The target is sulfiredoxin from Naegleria: MSSQQKYHIQVPENYVKPPTNPQPNDRLEIAYNNIQLVDINEIKKPIVPELDYCKVESLMNTIEEDYDKVPPIEALRSPSGCLYVFGGCHRFEAHKQLGKQLVKVNVRNATPLQLQMYLGSSYFTLEAEYMKEKQAREQQQ

The starting design was a 76-residue minibinder: MIYYDVYVWIENPNGSEEWVILVLDIKSIFEVKLLEKVLKEKGFPYEIIVRPSPFPPDDDDDDDEVLALIKRLANQ

In silico complex, binder last:
Amino acid sequence: MSSQQKYHIQVPENYVKPPTNPQPNDRLEIAYNNIQLVDINEIKKPIVPELDYCKVESLMNTIEEDYDKVPPIEALRSPSGCLYVFGGCHRFEAHKQLGKQLVKVNVRNATPLQLQMYLGSSYFTLEAEYMKEKQAREQQQ
Amino acid sequence: MIYYDVYVWIENPNGSEEWVILVLDIKSIFEVKLLEKVLKEKGFPYEIIVRPSPFPPDDDDDDDEVLALIKRLANQ
Repeated sequence: MSSQQKYHIQVPENYVKPPTNPQPNDRLEIAYNNIQLVDINEIKKPIVPELDYCKVESLMNTIEEDYDKVPPIEALRSPSGCLYVFGGCHRFEAHKQLGKQLVKVNVRNATPLQLQMYLGSSYFTLEAEYMKEKQAREQQQ
Repeated sequence: MIYYDVYVWIENPNGSEEWVILVLDIKSIFEVKLLEKVLKEKGFPYEIIVRPSPFPPDDDDDDDEVLALIKRLANQ
């Protein structure tokens, strides 16, 4: 039995939803407004991918030949500051196999509920682990 | 090329409510339909936005992300 009652979504009578047919340029600016290069080792990728290595090789070539053509990998930053990536598995693996230190990501802040939609109850364990790692790192500085 | 973005309406623990982007750049209409089915069954208000992509076609897809999300939501 699910204990998800506290996370159900209620829609208020006066809510304003996104346009159902937005202008392409407006959507692009909203969707890709925080592109950064981040340390690949700071990224948490909790879902084990199923990889097509022909795709990985193709992306490795594109990364080396024209990085501007590679879409940024979508990343969600948790309230604790942890950076999660759930998609872009072929792009991520291509960066790893090329030995890249930095990865182009699009960072959005995520709410606890949004992250729980991806992670379920594992969200709480992963956040607690990150907070311990962060606290330990700060004590060493 | 046509891409699908999925938004969900959420209520945060502090009572605030907002539209958030659940998934960007879905290429497969079949995956969108599966995700929509699960969102409907679980009672999440959602919107699906259809848009052209500003990036050229590539070989990467987010099938693993979308399928994992579908499985996670279906089991809640």

All structures and binding outcomes described here were computed, and none was measured.

## Round 1: F55M

The starting design served as the first template, the best design so far. F55M replaced a binder loop phenylalanine that packed on target Tyr32, Pro71 and Pro72. Against the template, the mutant was predicted to bind worse. It had no reliable pose, suggesting that flexible methionine substituted poorly for a flat ring against these cyclic side chains.

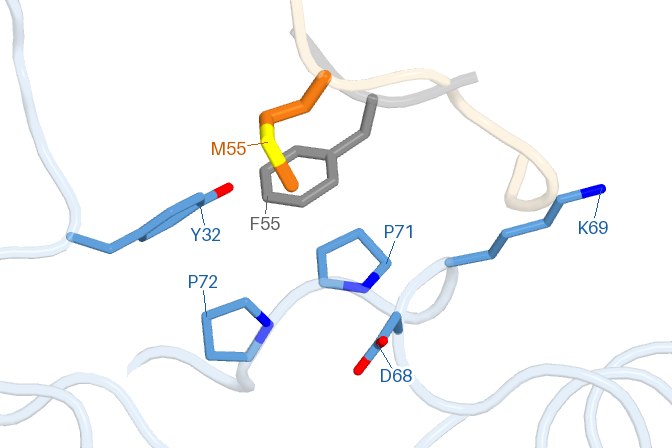
F55M near target Tyr32, Pro71 and Pro72, with the old side chain gray, the new one orange and target residues blue. Each close-up shows one of several predicted models, with close polar atoms joined by dashes; a bond that most other predictions lack is treated as absent in the text.

## Round 2: L39Q, G43L, D64I

Binder Leu39 grazed target Met117, loop residue Gly43 had no stable contact, and Asp64 hydrogen-bonded to the backbone of target Glu50 despite their like charges. Incorporating L39Q, G43L and D64I was predicted to reduce affinity. No dependable pose emerged, and the mutations' effects could not be separated.

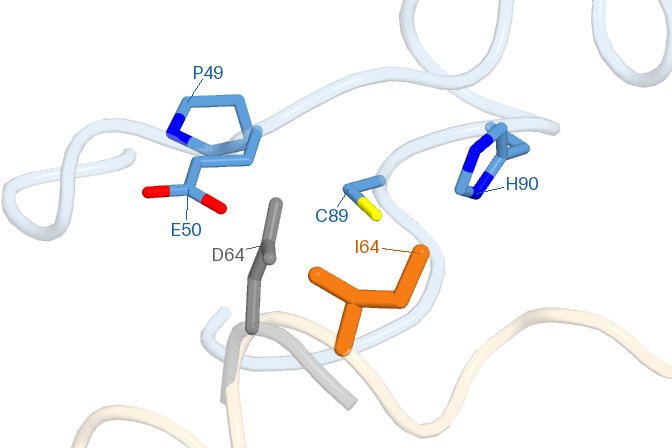
D64I near target Pro49, Glu50, Cys89 and His90.

## Round 3: D59Q

Binder loop residue Asp59 hydrogen-bonded to target Ser58. For the D59Q variant, the computed strength of binding held steady. The pose shifted, Gln59 bonded to target Thr62, and binder Asp61 gained contacts with target Gly88 and His90. One polar contact apparently compensated for another, and the template stayed.

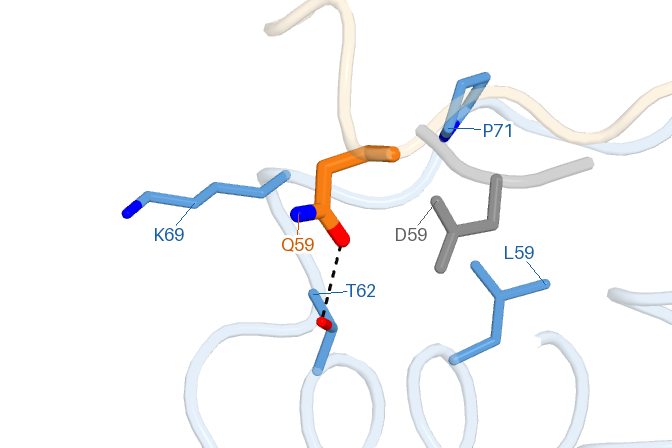
D59Q near target Leu59 and Thr62, with the old binder laid onto the new pose.

## Round 4: F55W

F55W put a larger ring where binder Phe55 met target Tyr32, Pro71 and Pro72. Relative to the template, predicted binding was better. Trp55 kept those partners and reached target Ile35, while binder Arg51 gained packing on target Leu28. The broad indole probably covered this nonpolar patch more fully. This variant became the template.

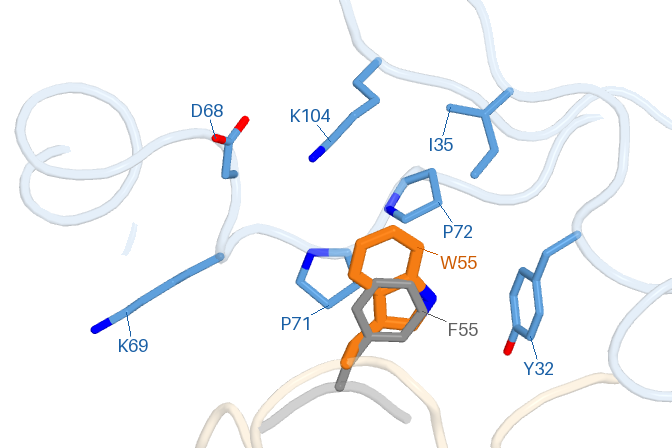
F55W among target Tyr32, Ile35, Pro71 and Pro72.

## Round 5: D64E

Binder Asp64, in the second helix, now only brushed target Glu50. Incorporating D64E left expected affinity about the same. The longer Glu64 packed on target Pro49 and Cys89, but gains by binder Asp60 and Asp61 came with lost packing at binder Trp19 and Leu24. These may have cancelled out, and the template stayed.

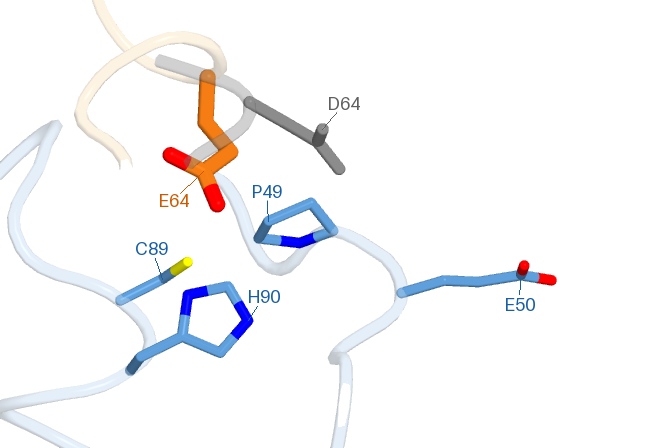
D64E near target Pro49, Glu50 and Cys89.

## Round 6: W19L, V20T, D61Y

On the binder's second strand, Trp19 touched target Pro18 and Asn21, and Val20 packed on target Gln114. Binder Asp61 contacted target Gly88 and His90 and formed a salt bridge with Arg91. For the W19L, V20T, D61Y variant, predicted binding weakened sharply. No reliable pose remained, perhaps because a large ring and a charge pair were removed together.

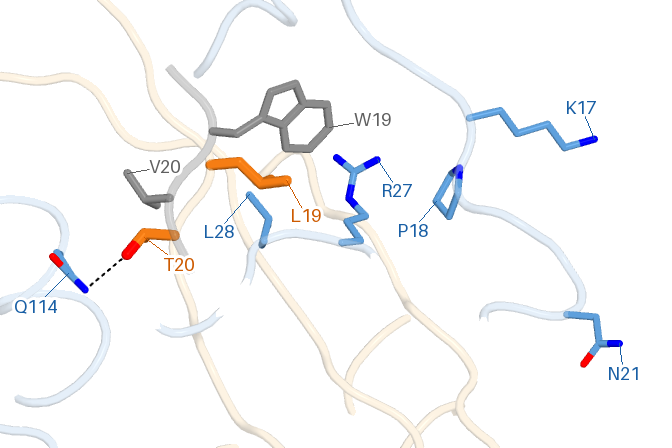
W19L and V20T near target Pro18, Asn21 and Gln114.

## Round 7: V20T, W55Y

V20T made the binder's contact with target Gln114 more polar, while W55Y shrank the ring lying on target Tyr32, Ile35, Pro71 and Pro72. Compared with the template, the pair was predicted to bind worse. The pose was uncertain. Tyrosine may have covered the patch less well, but V20T could also have been responsible.

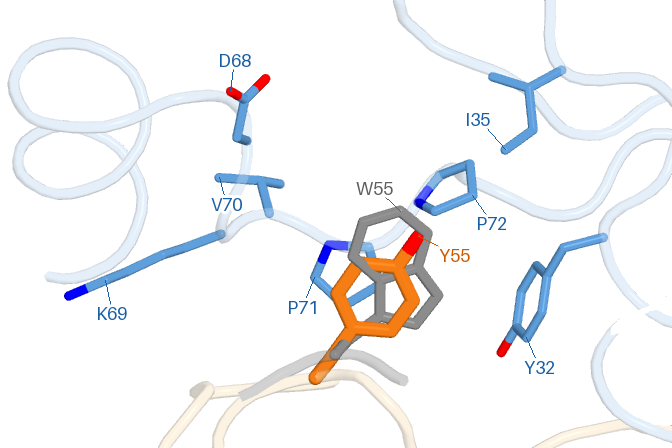
W55Y near target Tyr32, Ile35, Pro71 and Pro72.

## Round 8: L24E

Binder loop residue Leu24 packed on target Ala31, Tyr32 and Glu74. Incorporating L24E was predicted to reduce affinity greatly. No credible pose was found. A carboxylate here would likely be partly shielded from water and repelled by target Glu74.

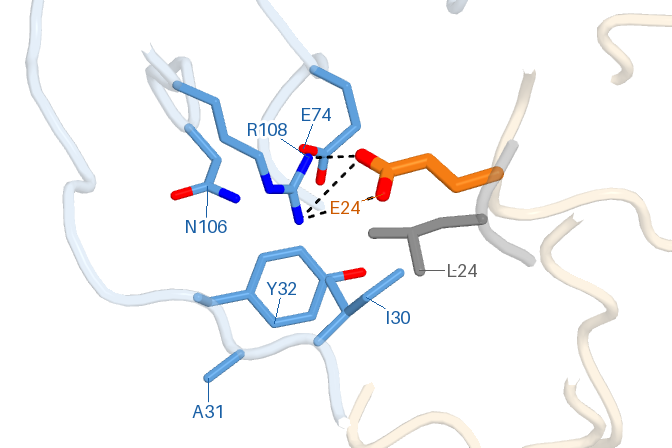
L24E near target Ala31, Tyr32 and Glu74.

## Round 9: W55S, P56W

Binder Trp55 covered the patch around target Tyr32 and Pro71, and neighboring Pro56 packed on target Lys69. For the W55S, P56W variant, computed binding strength fell steeply. The complex had no trustworthy pose. Moving tryptophan along by one position apparently could not replace it, and losing proline may also have loosened the loop.

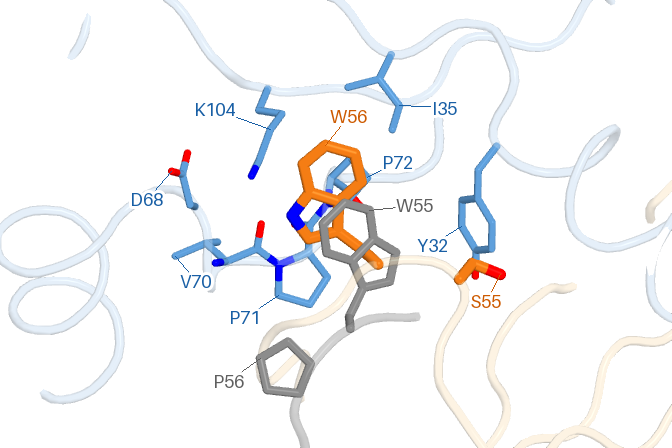
W55S and P56W near target Tyr32, Pro71 and Pro72, with the variant laid onto the earlier design's pose.

## Round 10: E17S, V23N

On the binder's second strand, Glu17 only skimmed target Tyr15, as Val23 did target Tyr118. Against the template, E17S with V23N gave worse predicted binding. Neither new residue held a contact, the pose shifted, and binder Arg51 lost target Leu28 and Tyr32. Asparagine suits strands less than valine, so the effect may have been indirect.

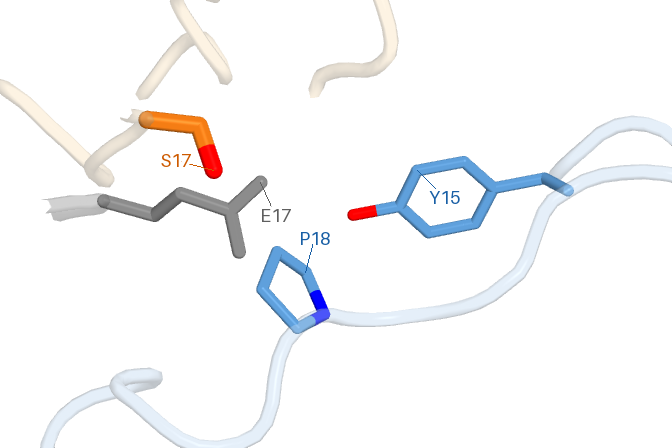
E17S near target Tyr15 and Pro18.

## Round 11: L24F, I49K

Binder Leu24 lay against target Ala31, Tyr32 and Glu74, while third-strand Ile49 had no lasting contact. Incorporating L24F and I49K lowered expected affinity. Phe24 traded target Ala31 for Ile30, Lys49 grazed target Pro24 and Glu29, and binder Ile21 lost target Arg108. The bulkier ring may have displaced its neighbors, although neither mutation was tried alone.

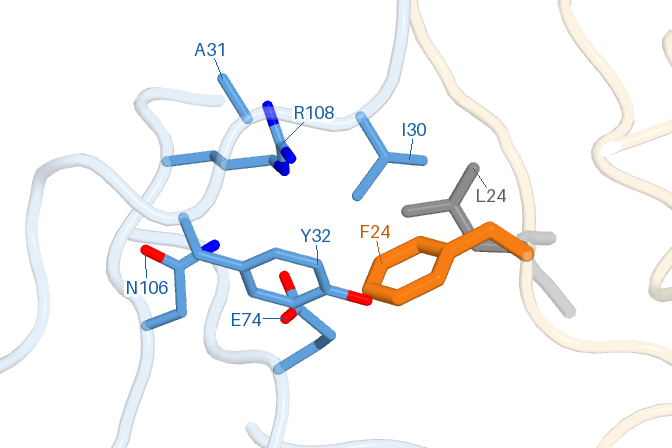
L24F near target Ile30, Ala31, Tyr32 and Glu74.

## Round 12: E11K, P45L

Binder Glu11, on the first strand, lightly touched target Leu113, and loop residue Pro45 packed on target Tyr15. For the E11K, P45L variant, predicted binding strength was essentially unchanged. Lys11 stayed peripheral, which may explain why charge reversal was tolerated. Leu45 added target Pro12, while binder Trp19 lost target Asn21. The template stayed.

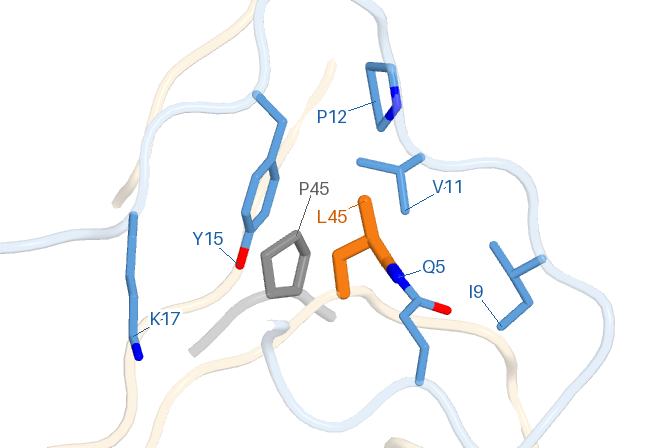
P45L near target Pro12 and Tyr15.

## Round 13: F44L, D63Y, E65H

Binder loop residue Phe44 packed on target Ile9 and Met117. In the second helix, Asp63 had no stable partner and Glu65 lay on target Phe86 and Gly87. Relative to the template, F44L, D63Y and E65H together were predicted to bind far worse. No convincing pose remained, possibly because separate packing sites were disturbed at once.

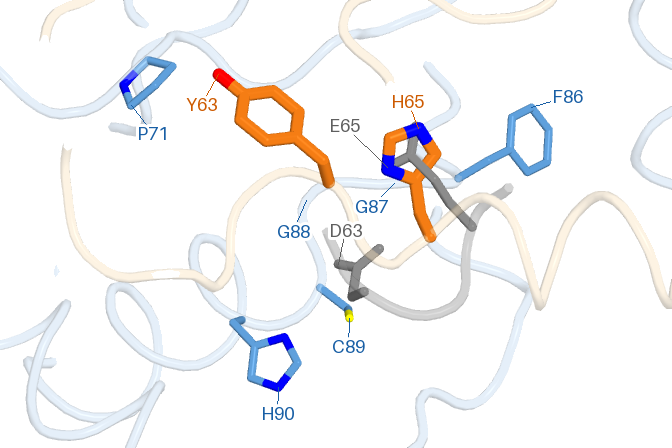
D63Y and E65H near target Phe86, Gly87 and His90.

## Round 14: Y46V, R51Y, R72S

On the binder's third strand, Tyr46 had no steady contact and Arg51 touched target Leu28 and Tyr32. Helical Arg72 packed on target Tyr118 and Leu119, bonding to the Tyr118 backbone. Incorporating Y46V, R51Y and R72S was predicted to boost affinity.

In a shifted pose, Val46 still made no contact, Tyr51 packed on target Pro22 and Arg27, and Ser72 hydrogen-bonded to the backbone of target Met117 and Tyr118. Binder Asp5 gained a salt bridge with target Arg27, though Trp55 lost target Ile35. A small hydroxyl and a new ring may have let the binder settle more favorably, but no mutation could be credited individually. All three entered the template.

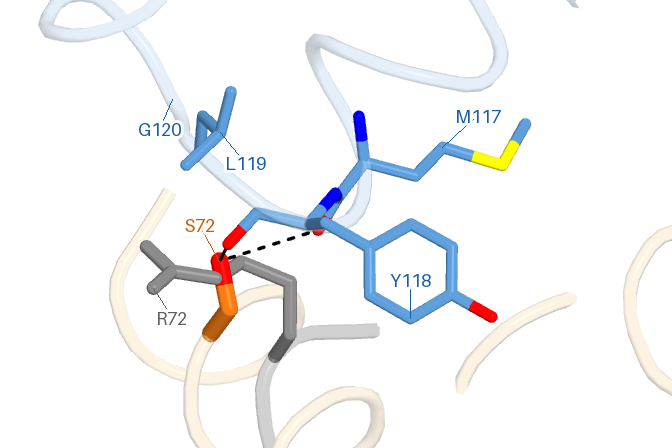
R72S near target Met117, Tyr118 and Leu119.

## Round 15: V23A, A68W

Binder Val23 grazed target Arg108 and Tyr118, and helical Ala68 packed on target Ile47. For the V23A, A68W variant, modelled binding strength stayed level. Ala23 still brushed target Tyr118, and Trp68 found no partner beyond target Ile47, so its bulk seemed to add little. The template stayed.

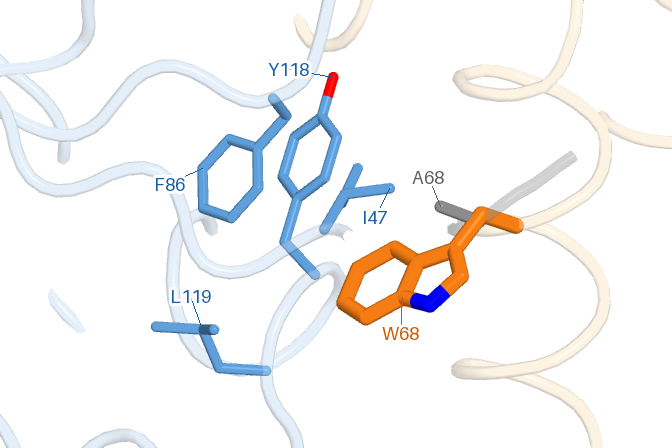
A68W near target Ile47, Phe86 and Tyr118.

## Round 16: S16E, D62N

Binder Ser16, on the second strand, had no stable contact, while loop residue Asp62 hydrogen-bonded to the backbone of target Gly88 and Cys89. Against the template, S16E with D62N gave better predicted binding. Glu16 made no steady contact, Asn62 bonded to target Arg91, and binder Trp55 gained a hydrogen bond to target Tyr32, amid other gains and losses. A neutral amide may have eased repulsion in the binder's aspartate-rich loop, though its effect was not isolated. Both mutations joined the template.

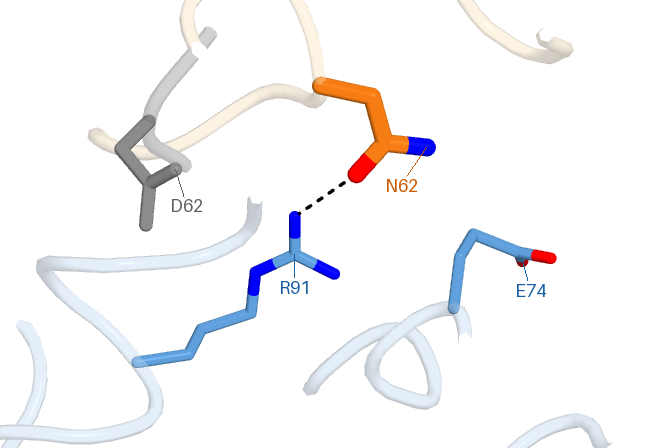
D62N near target Arg91, with the old binder laid onto the new pose.

## Round 17: L22I, E41P

Binder strand residue Leu22 packed on target Met117, and Glu41, in the first helix, brushed target Lys6. Incorporating L22I and E41P was predicted to reduce affinity. Ile22 packed on target Gln114 instead, and Pro41 held no contact. Losing the methionine contact or straining the helix with proline could account for this.

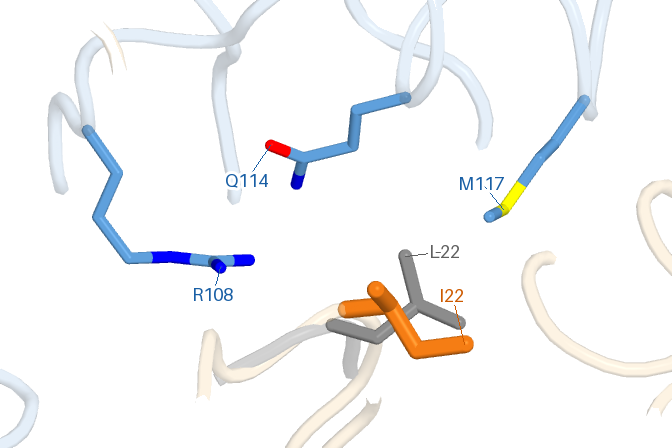
L22I near target Gln114 and Met117.

## Round 18: P13M, P52Y, L73K

Binder loop residue Pro13 packed on target Asn109 and Thr111, strand residue Pro52 grazed target Arg27, and helical Leu73 lay on target Met117. For the P13M, P52Y, L73K variant, expected binding strength dropped greatly. Met13 touched target Pro79 and Thr111, but Tyr52 and Lys73 had no steady partners. Charged lysine probably suited the methionine poorly, and removing the prolines may have added flexibility.

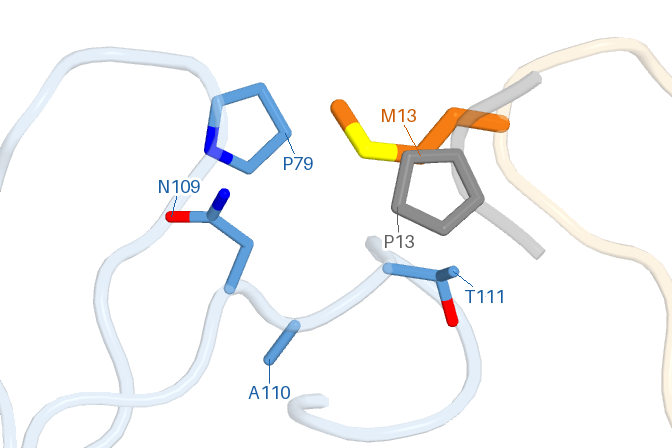
P13M near target Pro79, Asn109 and Thr111.

## Round 19: P56G, D59G, N62L

In the binder's acidic loop, Pro56 touched target Lys69, Asp59 bonded to target Lys55 and Ser58, and Asn62 to target Arg91. Compared with the template, P56G, D59G and N62L were predicted to bind worse. The glycines lost their contacts, Leu62 merely brushed target Arg91, and binder Asp60 lost target Leu59 and His90. A floppier loop with fewer polar groups was a likely cause.

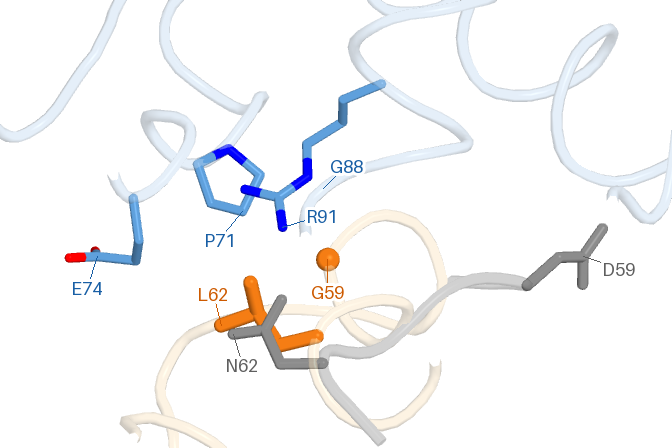
D59G and N62L near target Gly88 and Arg91, with the old binder laid onto the new pose.

## What the predictions favor

The best design came from round 16 and carried S16E, Y46V, R51Y, F55W, D62N and R72S. It was predicted to bind far better than the starting design, with a confidently modelled interface.

Its sequence was: MIYYDVYVWIENPNGEEEWVILVLDIKSIFEVKLLEKVLKEKGFPVEIIVYPSPWPPDDDDNDDEVLALIKSLANQ

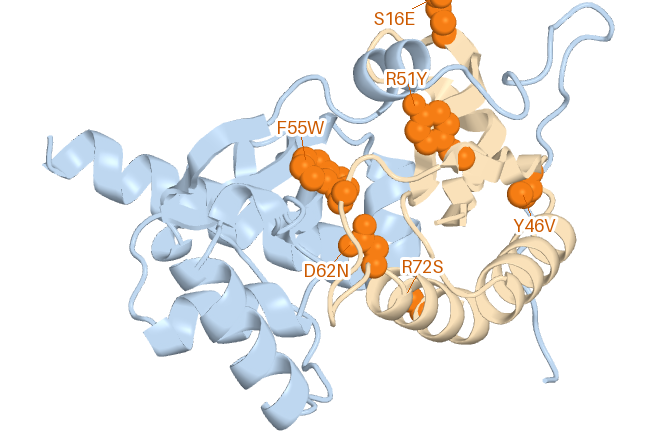
The final complex, with the target pale blue, the binder pale orange and side chains differing from the start as orange spheres.

The predictions favor a broad aromatic at binder position 55 against target Tyr32, Pro71 and Pro72, with tryptophan the best tried. They also favor leucine at binder position 24, beside target Ala31 and Glu74. These positions had the clearest single-mutation evidence.

Support elsewhere came from combined mutations and modelled contacts. It favors nonpolar binder residues around target Met117 (Leu22, Phe44, Leu69 and Leu73), rings on the target's early proline-rich stretch (Trp9, Trp19 and Tyr51), and a small hydroxyl at binder position 72 for the target backbone. Acidic or polar groups suit the target's basic sites: binder Asp5 and Asp25 at Arg27, Glu47 at Lys17, and Asp60 and Asn62 at Arg91.

The predictions argue against a negative charge at binder position 24 or a smaller side chain at 55 and, less directly, against lysine at 73 or glycines in the acidic loop.